The target is a histidine kinase/HSP90-like ATPase domain-containing protein.

Target sequence: MSLQQPSVDQMRGQMLAHGADAVLWDHSGTLTRADLEAAVGRVEAGSLAAGDPVAVRKRLISVLVEGVENILHHGGEDQAAEGRVLVGRTGGAYRIVLLNHVELATAALLQHRIEVLNAMDEVALKEHYLMLLSNDARTARGGAGLGLLTMARRSQRPMQVSIATNGDGRAVFCLELVVPREG

Starting minibinder sequence: FDDDDDDDDFDDFDFDDEFKELKEFLLKLLEERKKDMSKLLRENGFSGFDEDDFEEQIKFFMSLKSPKAMLLYFFSFLKIFAQVALLIKEEKKQ

Modelled complex:
Amino acid sequence: MSLQQPSVDQMRGQMLAHGADAVLWDHSGTLTRADLEAAVGRVEAGSLAAGDPVAVRKRLISVLVEGVENILHHGGEDQAAEGRVLVGRTGGAYRIVLLNHVELATAALLQHRIEVLNAMDEVALKEHYLMLLSNDARTARGGAGLGLLTMARRSQRPMQVSIATNGDGRAVFCLELVVPREG
Amino acid sequence: FDDDDDDDDFDDFDFDDEFKELKEFLLKLLEERKKDMSKLLRENGFSGFDEDDFEEQIKFFMSLKSPKAMLLYFFSFLKIFAQVALLIKEEKKQ
Repeated sequence: MSLQQPSVDQMRGQMLAHGADAVLWDHSGTLTRADLEAAVGRVEAGSLAAGDPVAVRKRLISVLVEGVENILHHGGEDQAAEGRVLVGRTGGAYRIVLLNHVELATAALLQHRIEVLNAMDEVALKEHYLMLLSNDARTARGGAGLGLLTMARRSQRPMQVSIATNGDGRAVFCLELVVPREG
Repeated sequence: FDDDDDDDDFDDFDFDDEFKELKEFLLKLLEERKKDMSKLLRENGFSGFDEDDFEEQIKFFMSLKSPKAMLLYFFSFLKIFAQVALLIKEEKKQ
């Protein structure tokens, strides 16, 4: 048994221990685009009620959407996927924890790409974003890389990644994203 | 204007081959490590790398402009290979 449940439960416990004022979304199991749309509404309303500036709310929604799209993209056919998503507000920031199951090779490439993105400065991230838009975004394949880059540009880095195996030949991939409420 | 736009780095007009040899050397090593990791994965019951996913990674690597960034990419890839080997060992520890 890998780290899948203890890691997410640990993050939920940390939110509560730090005086979290809301758990905005806690989803386990099959995740669909309809679930994402409902969660966007809920999270947007929570951000409005908390008095967040428009810029913060837009970044939060963008990061949430891209994170969940990553699960849906790697998770399955029919645009549905098994996964866990936790969205909370604590310590002056929103925290989004995403967990899904993917092939181990896929998880390794995702972690590698995230680690490289974490090491890039803001100028390099913007240059890479513009290059992807001009090269591959005009083809059908260009959109896949933009999601991770969007998360890197709009969340507080480093993005946190962990990988474990779960005994069925696949990996558990866990990603934590932080969106500050200031700035 | 030429039709060689899918060749190596002939499309990068302002390059003087400044880092071309380093980039080609590291790319060769990355492809060898990818083959080694795919073999390790398959021998242990996992899927190897998806070719489209790896091709996207190579496109990202080829876009890097500084030797510092190229080396960062390369060593990060080696670290991931070691991590995958450890995960496989833990999986087999029935």

All structures and binding changes here are computed predictions, not laboratory measurements.

Q: What is the predicted binding consequence of changing the binder's valine 84 to asparagine and isoleucine 88 to leucine?

A: Decline, and a steep one. Both original helix 3 residues graze the target's Leu104, and Val84 also grazes its Ala108. The variant cannot be placed reliably. Polar asparagine may suit this greasy patch poorly, but the replacements are not tested separately. The starting design remains the parent sequence, the best so far, on which the next round builds.

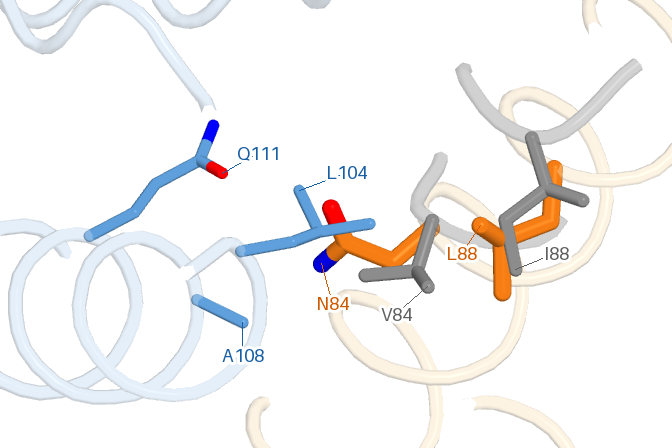
Valine 84 to asparagine and isoleucine 88 to leucine, with old side chains gray, new ones orange, and target Leu104, Ala108 and Gln111 blue. The close-ups each come from a single predicted structure, whose polar contacts are dashed; some don't hold up in repeat predictions, and the text doesn't count them.

Q: If the leucine 41 to isoleucine variant were built, would it beat the parent sequence?

A: Probably not; it is predicted to fall far short. In helix 1, Leu41 rests against target Leu104 and Ala105, whereas isoleucine reaches only Ala105. The two are similarly hydrophobic, so shape seems to matter: isoleucine branches closer to the backbone.

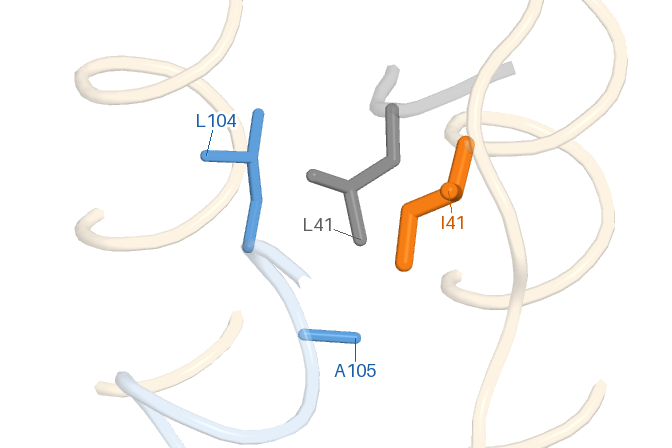
Leucine 41 to isoleucine, beside target Leu104 and Ala105.

Q: Might changing tyrosine 73 to histidine and isoleucine 80 to threonine weaken predicted binding?

A: It comes out about equivalent. His73 keeps tyrosine's contacts with target His112 and Val116 and adds a hydrogen bond to His112. The smaller Thr80 retains target Ala108 and His112 but loses Gln111. With new binder loop contacts to target Glu103 and Thr165, gains and losses may cancel. Neither replacement is kept.

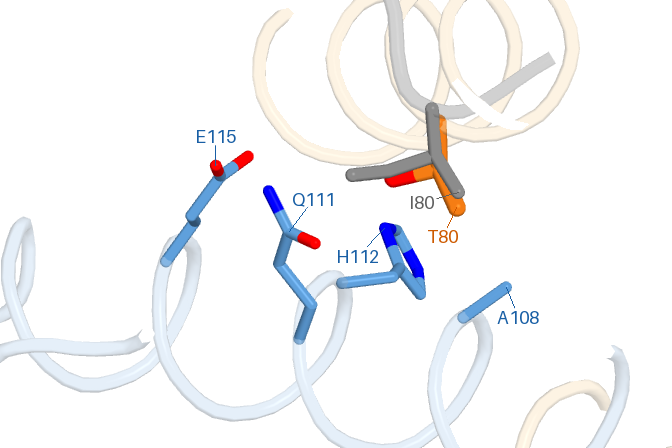
Isoleucine 80 to threonine, among target Ala108, Gln111, His112 and Glu115.

Q: Quickly, does leucine 41 to lysine with leucine 72 to phenylalanine improve modelled binding?

A: No, it is far worse, with no dependable bound arrangement. Lysine puts a charge where Leu41 meets target Leu104 and Ala105, a plausible cost. Leu72 only brushes target Ala119, though a bulkier ring there could also contribute.

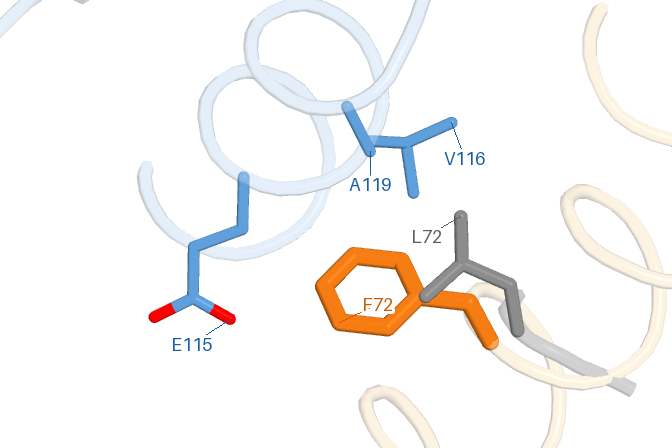
Leucine 72 to phenylalanine, near target Glu115, Val116 and Ala119.

Q: What affinity change is expected from serine 47 to tyrosine with glutamine 57 to lysine?

A: A large decrease. The binder's Ser47 skims target Glu103 and Ala105, while its Gln57 lies against target Leu109 and hydrogen-bonds to that residue's backbone. Added bulk or charge may be responsible, but the variant's placement is too uncertain to tell.

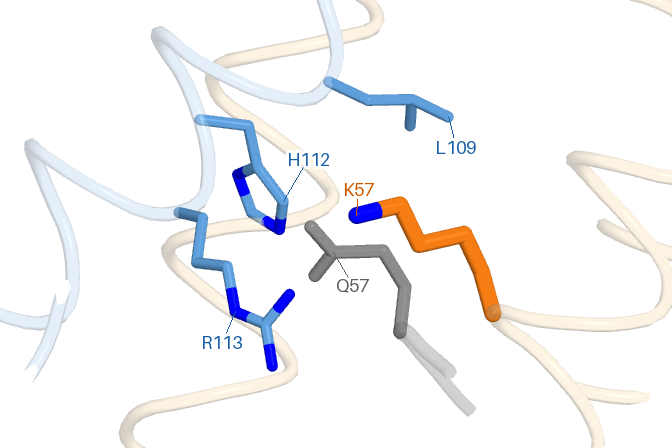
Glutamine 57 to lysine, overlaid on the parent sequence's pose, with target Leu109, His112 and Arg113.

Q: What word describes the predicted effect of lysine 35 to glutamate, tyrosine 73 to histidine and serine 76 to leucine?

A: Decline, by a wide margin. Lys35 has no lasting target contact, and leucine cannot reproduce Ser76's side-chain hydrogen bonds to target His112 and Glu115. His73 is tolerated in round three's combination. With no trustworthy complex, the cause stays open.

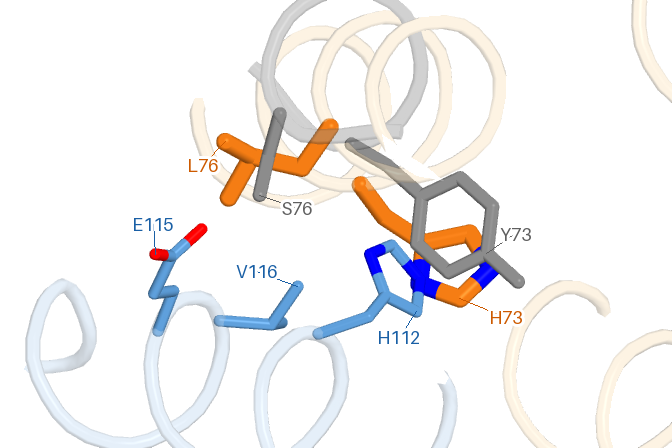
Serine 76 to leucine and tyrosine 73 to histidine, facing target His112, Glu115 and Val116.

Q: Would a binder changing leucine 64 to isoleucine and glutamine 83 to methionine outdo the parent sequence?

A: Most likely yes, according to the prediction. Position 83 trades a hydrogen bond to target Gln111 for packing against target Met1, Ala108 and Ile163, nonpolar neighbours that suit flexible methionine. Elsewhere, the binder's Gln57 loses its bond to the target backbone. Position 64 makes no steady target contact either way, so Met83 is the likelier contributor, though unproven. Both replacements enter the parent sequence.

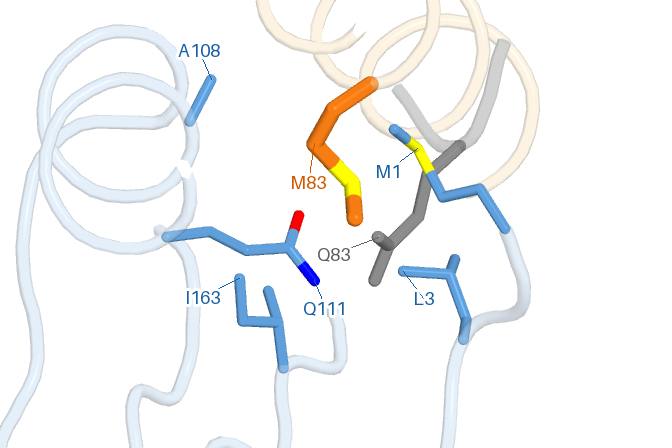
Glutamine 83 to methionine, with target Met1, Leu3, Ala108, Gln111 and Ile163.

Q: Could you tell me whether serine 63 to alanine, alanine 69 to methionine and serine 76 to leucine make a weaker binder?

A: A stronger one is predicted, in fact. Ala63 keeps target Met131 and adds Leu132, while Met69 newly reaches target Met120. Leu76 exchanges serine's hydrogen bonds for packing against target Glu115 and Val116. Burying more nonpolar surface may explain the joint gain, and all three carry forward. Leu76 also appears in round six, so a failed combination need not condemn each member.

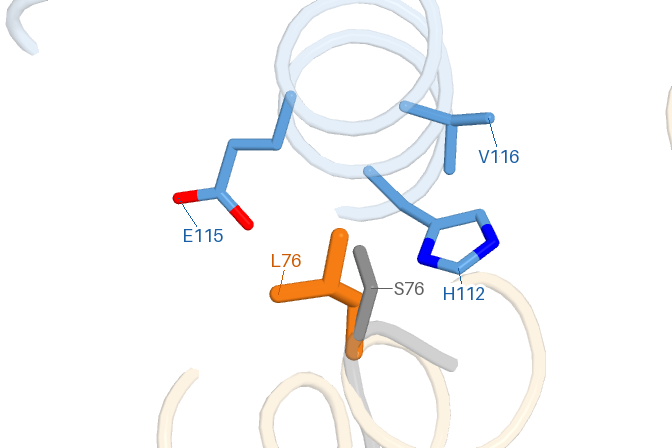
Serine 76 to leucine, beside target His112, Glu115 and Val116.

Q: Does phenylalanine 60 to tyrosine raise predicted binding?

A: No, it stays about the same. Either ring contacts target Arg113, Leu117 and His128. Tyrosine gains target Leu132 but gives up Val116 and a backbone hydrogen bond with His128, apparently an even trade. Phe60 stays.

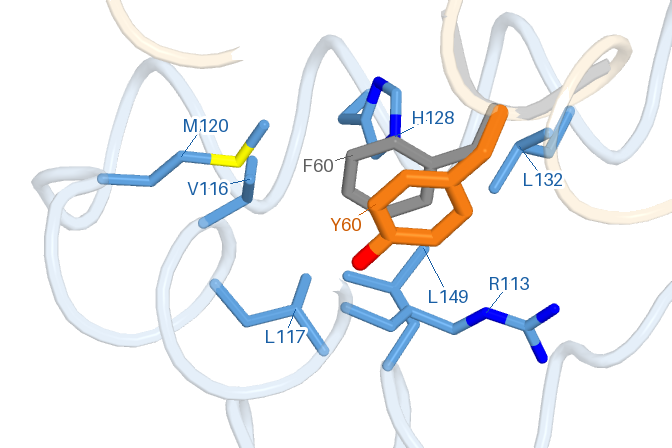
Phenylalanine 60 to tyrosine, with target residues including Arg113, Val116, Leu117, His128 and Leu132.

Q: How is affinity expected to respond to glutamine 57 to methionine with glutamate 91 to alanine?

A: With a large decrease. The binder's Gln57 now hydrogen-bonds to target Arg113, and its Glu91 to the backbone of target Gly167, Asp168 and Gly169. Neither new side chain can take over those bonds, which may be why no convincing complex emerges.

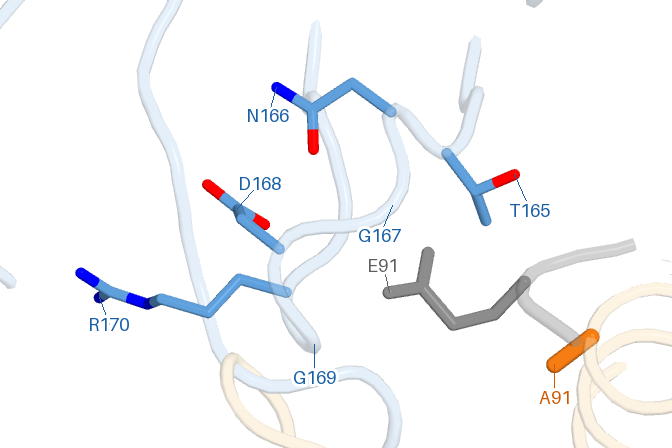
Glutamate 91 to alanine, overlaid on the parent sequence's pose, beside target Thr165 through Arg170.

Q: What is computed for binding after alanine 63 to tyrosine, phenylalanine 77 to serine and isoleucine 80 to leucine?

A: Decline. Tyr63 holds target Met131 but loses Leu132, and Ser77 scarcely reaches target His112, against which Phe77 lies. These losses seem to outweigh Leu80's added contacts with target Ala108 and Leu109 and a salt bridge from binder Lys79 to target Glu115.

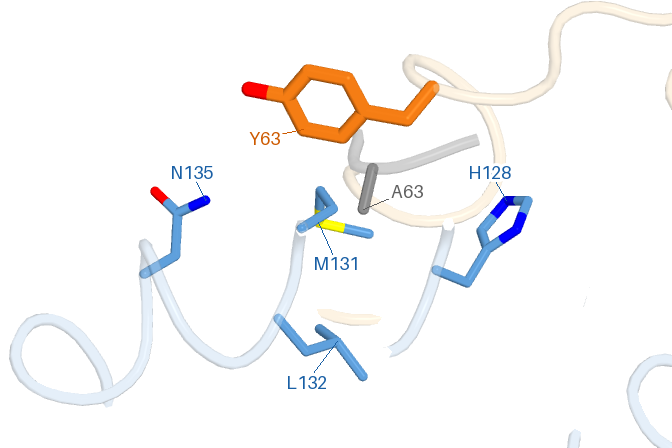
Alanine 63 to tyrosine, near target His128, Met131, Leu132 and Asn135.

Q: Supposing phenylalanine 46 to valine and lysine 59 to glutamine were made, would the variant surpass the parent sequence?

A: Probably not; they are predicted to be even. The smaller Val46 keeps target Leu104 while losing Gly169, and position 59 only skims target Leu132 with either side chain. Neither ring nor charge appears essential, and the parent sequence stands.

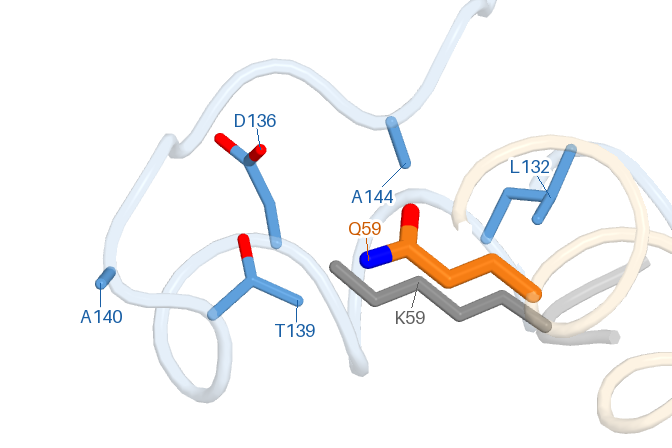
Lysine 59 to glutamine, with target Leu132, Asp136, Thr139, Ala140 and Ala144.

Q: Might phenylalanine 54 to methionine, phenylalanine 60 to leucine and alanine 63 to leucine weaken the binder?

A: Yes, weaker binding is predicted. Met54 settles against target Leu109 and Leu63 picks up target His128, but Leu60 loses target Leu117 and His128. The new contacts may not repay the loss of Phe60's broad ring, although this round does not isolate it.

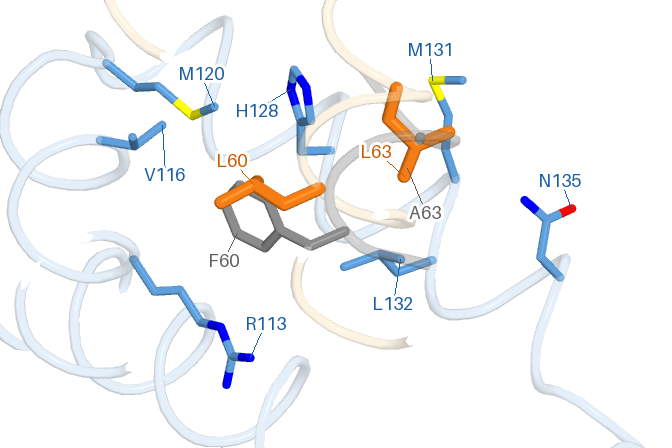
Phenylalanine 60 to leucine and alanine 63 to leucine, with target residues including Arg113, Val116, His128 and Met131.

Q: Briefly, does glutamate 91 to valine improve computed binding?

A: No, it hardly moves. Valine keeps target Thr165 and forfeits the hydrogen bonds to the adjoining loop, but also removes a negative charge near target Asp168, perhaps compensating. Glu91 stays, yet its bonds look dispensable, which shifts suspicion in round ten toward the loss of the binder's Gln57.

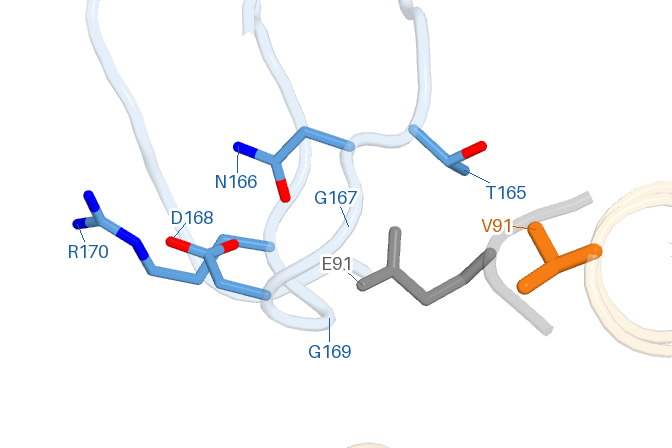
Glutamate 91 to valine, beside target Thr165 through Arg170.

Q: What is the expected affinity change for phenylalanine 49 to lysine, phenylalanine 54 to lysine and phenylalanine 60 to isoleucine?

A: A sharp decrease, with no reliable placement. Phe49 covers target Ala105 and Leu109, and Phe54 grazes the latter. Lysines probably suit that nonpolar surface badly, and the binder loses its ring at position 60 as well.

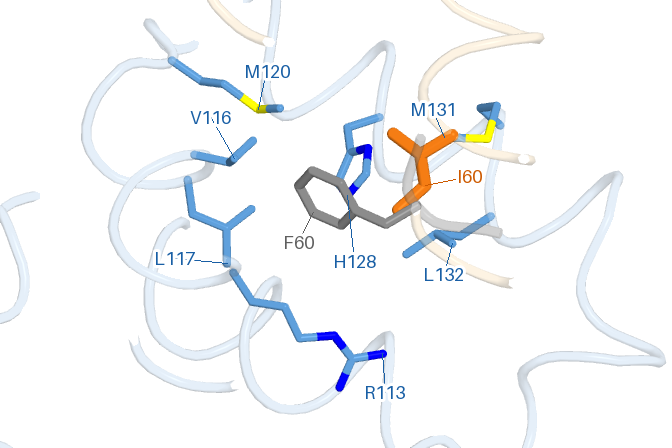
Phenylalanine 60 to isoleucine, with target residues including Arg113, Val116, Leu117 and His128.

Q: Which word sums up predicted binding after leucine 41 to serine, glutamate 56 to aspartate and leucine 76 to methionine?

A: Decline, and a severe one. In the parent sequence, Leu41 touches target Leu104, Glu56 forms a salt bridge with target Arg113, and Leu76 meets target Glu115 and Val116. The variant's contacts are uncertain. Round two makes losing Leu41 a suspect, without clearing the other replacements.

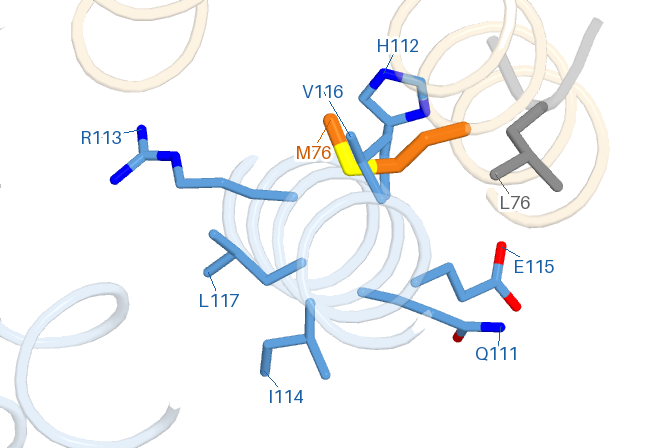
Leucine 76 to methionine, overlaid on the parent sequence's pose, along target Gln111 through Leu117.

Q: If built, would the tyrosine 73 to phenylalanine variant bind better than the parent sequence?

A: Most likely yes, as modelled. The ring keeps target His112 and Val116 and gains a backbone hydrogen bond with His112. The binder's Ile80 also regains target Ala108, and its Met83 reaches target Gln111. Shedding the hydroxyl may let helix 3 sit more snugly. The replacement is kept.

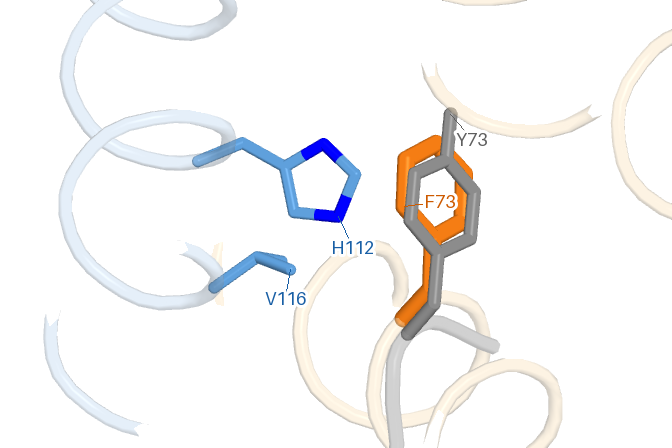
Tyrosine 73 to phenylalanine, against target His112 and Val116.

The best design overall: FDDDDDDDDFDDFDFDDEFKELKEFLLKLLEERKKDMSKLLRENGFSGFDEDDFEEQIKFFMAIKSPKMMLLFFFLFLKIFAMVALLIKEEKKQ

It carries Ala63, Ile64, Met69, Phe73, Leu76 and Met83, and is predicted to bind far better than the start, with a confidently modelled interface.

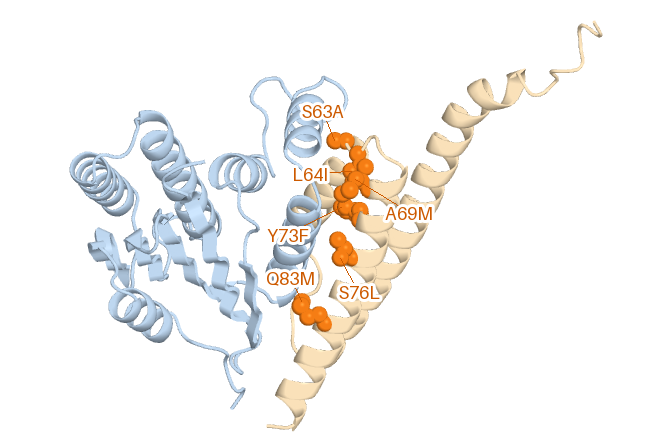
The final complex, with the target pale blue, the binder pale orange and side chains that differ from the start as orange spheres.

The predictions favor a largely hydrophobic binder face along the target helix running from Leu104. At one end, they prefer leucine at binder position 41, with nonpolar residues at 46 and 49. Around target His112, Val116 and His128, they favor an aromatic ring at binder position 60, phenylalanine at 73 and probably 77, and probably a hydrogen-bonding glutamine at 57. The binder's Ala63, Met69 and Leu76 are supported as a group, as is Met83 together with Ile64, while position 91 accepts glutamate or valine.

The clearest thing to avoid is disturbing the binder's Leu41, even with isoleucine. Combined replacements also argue, less directly, against polar or charged side chains facing target Leu104, Ala105 and Ala108, against replacing the binder's Gln57, and against removing its rings at 49, 60 and 77.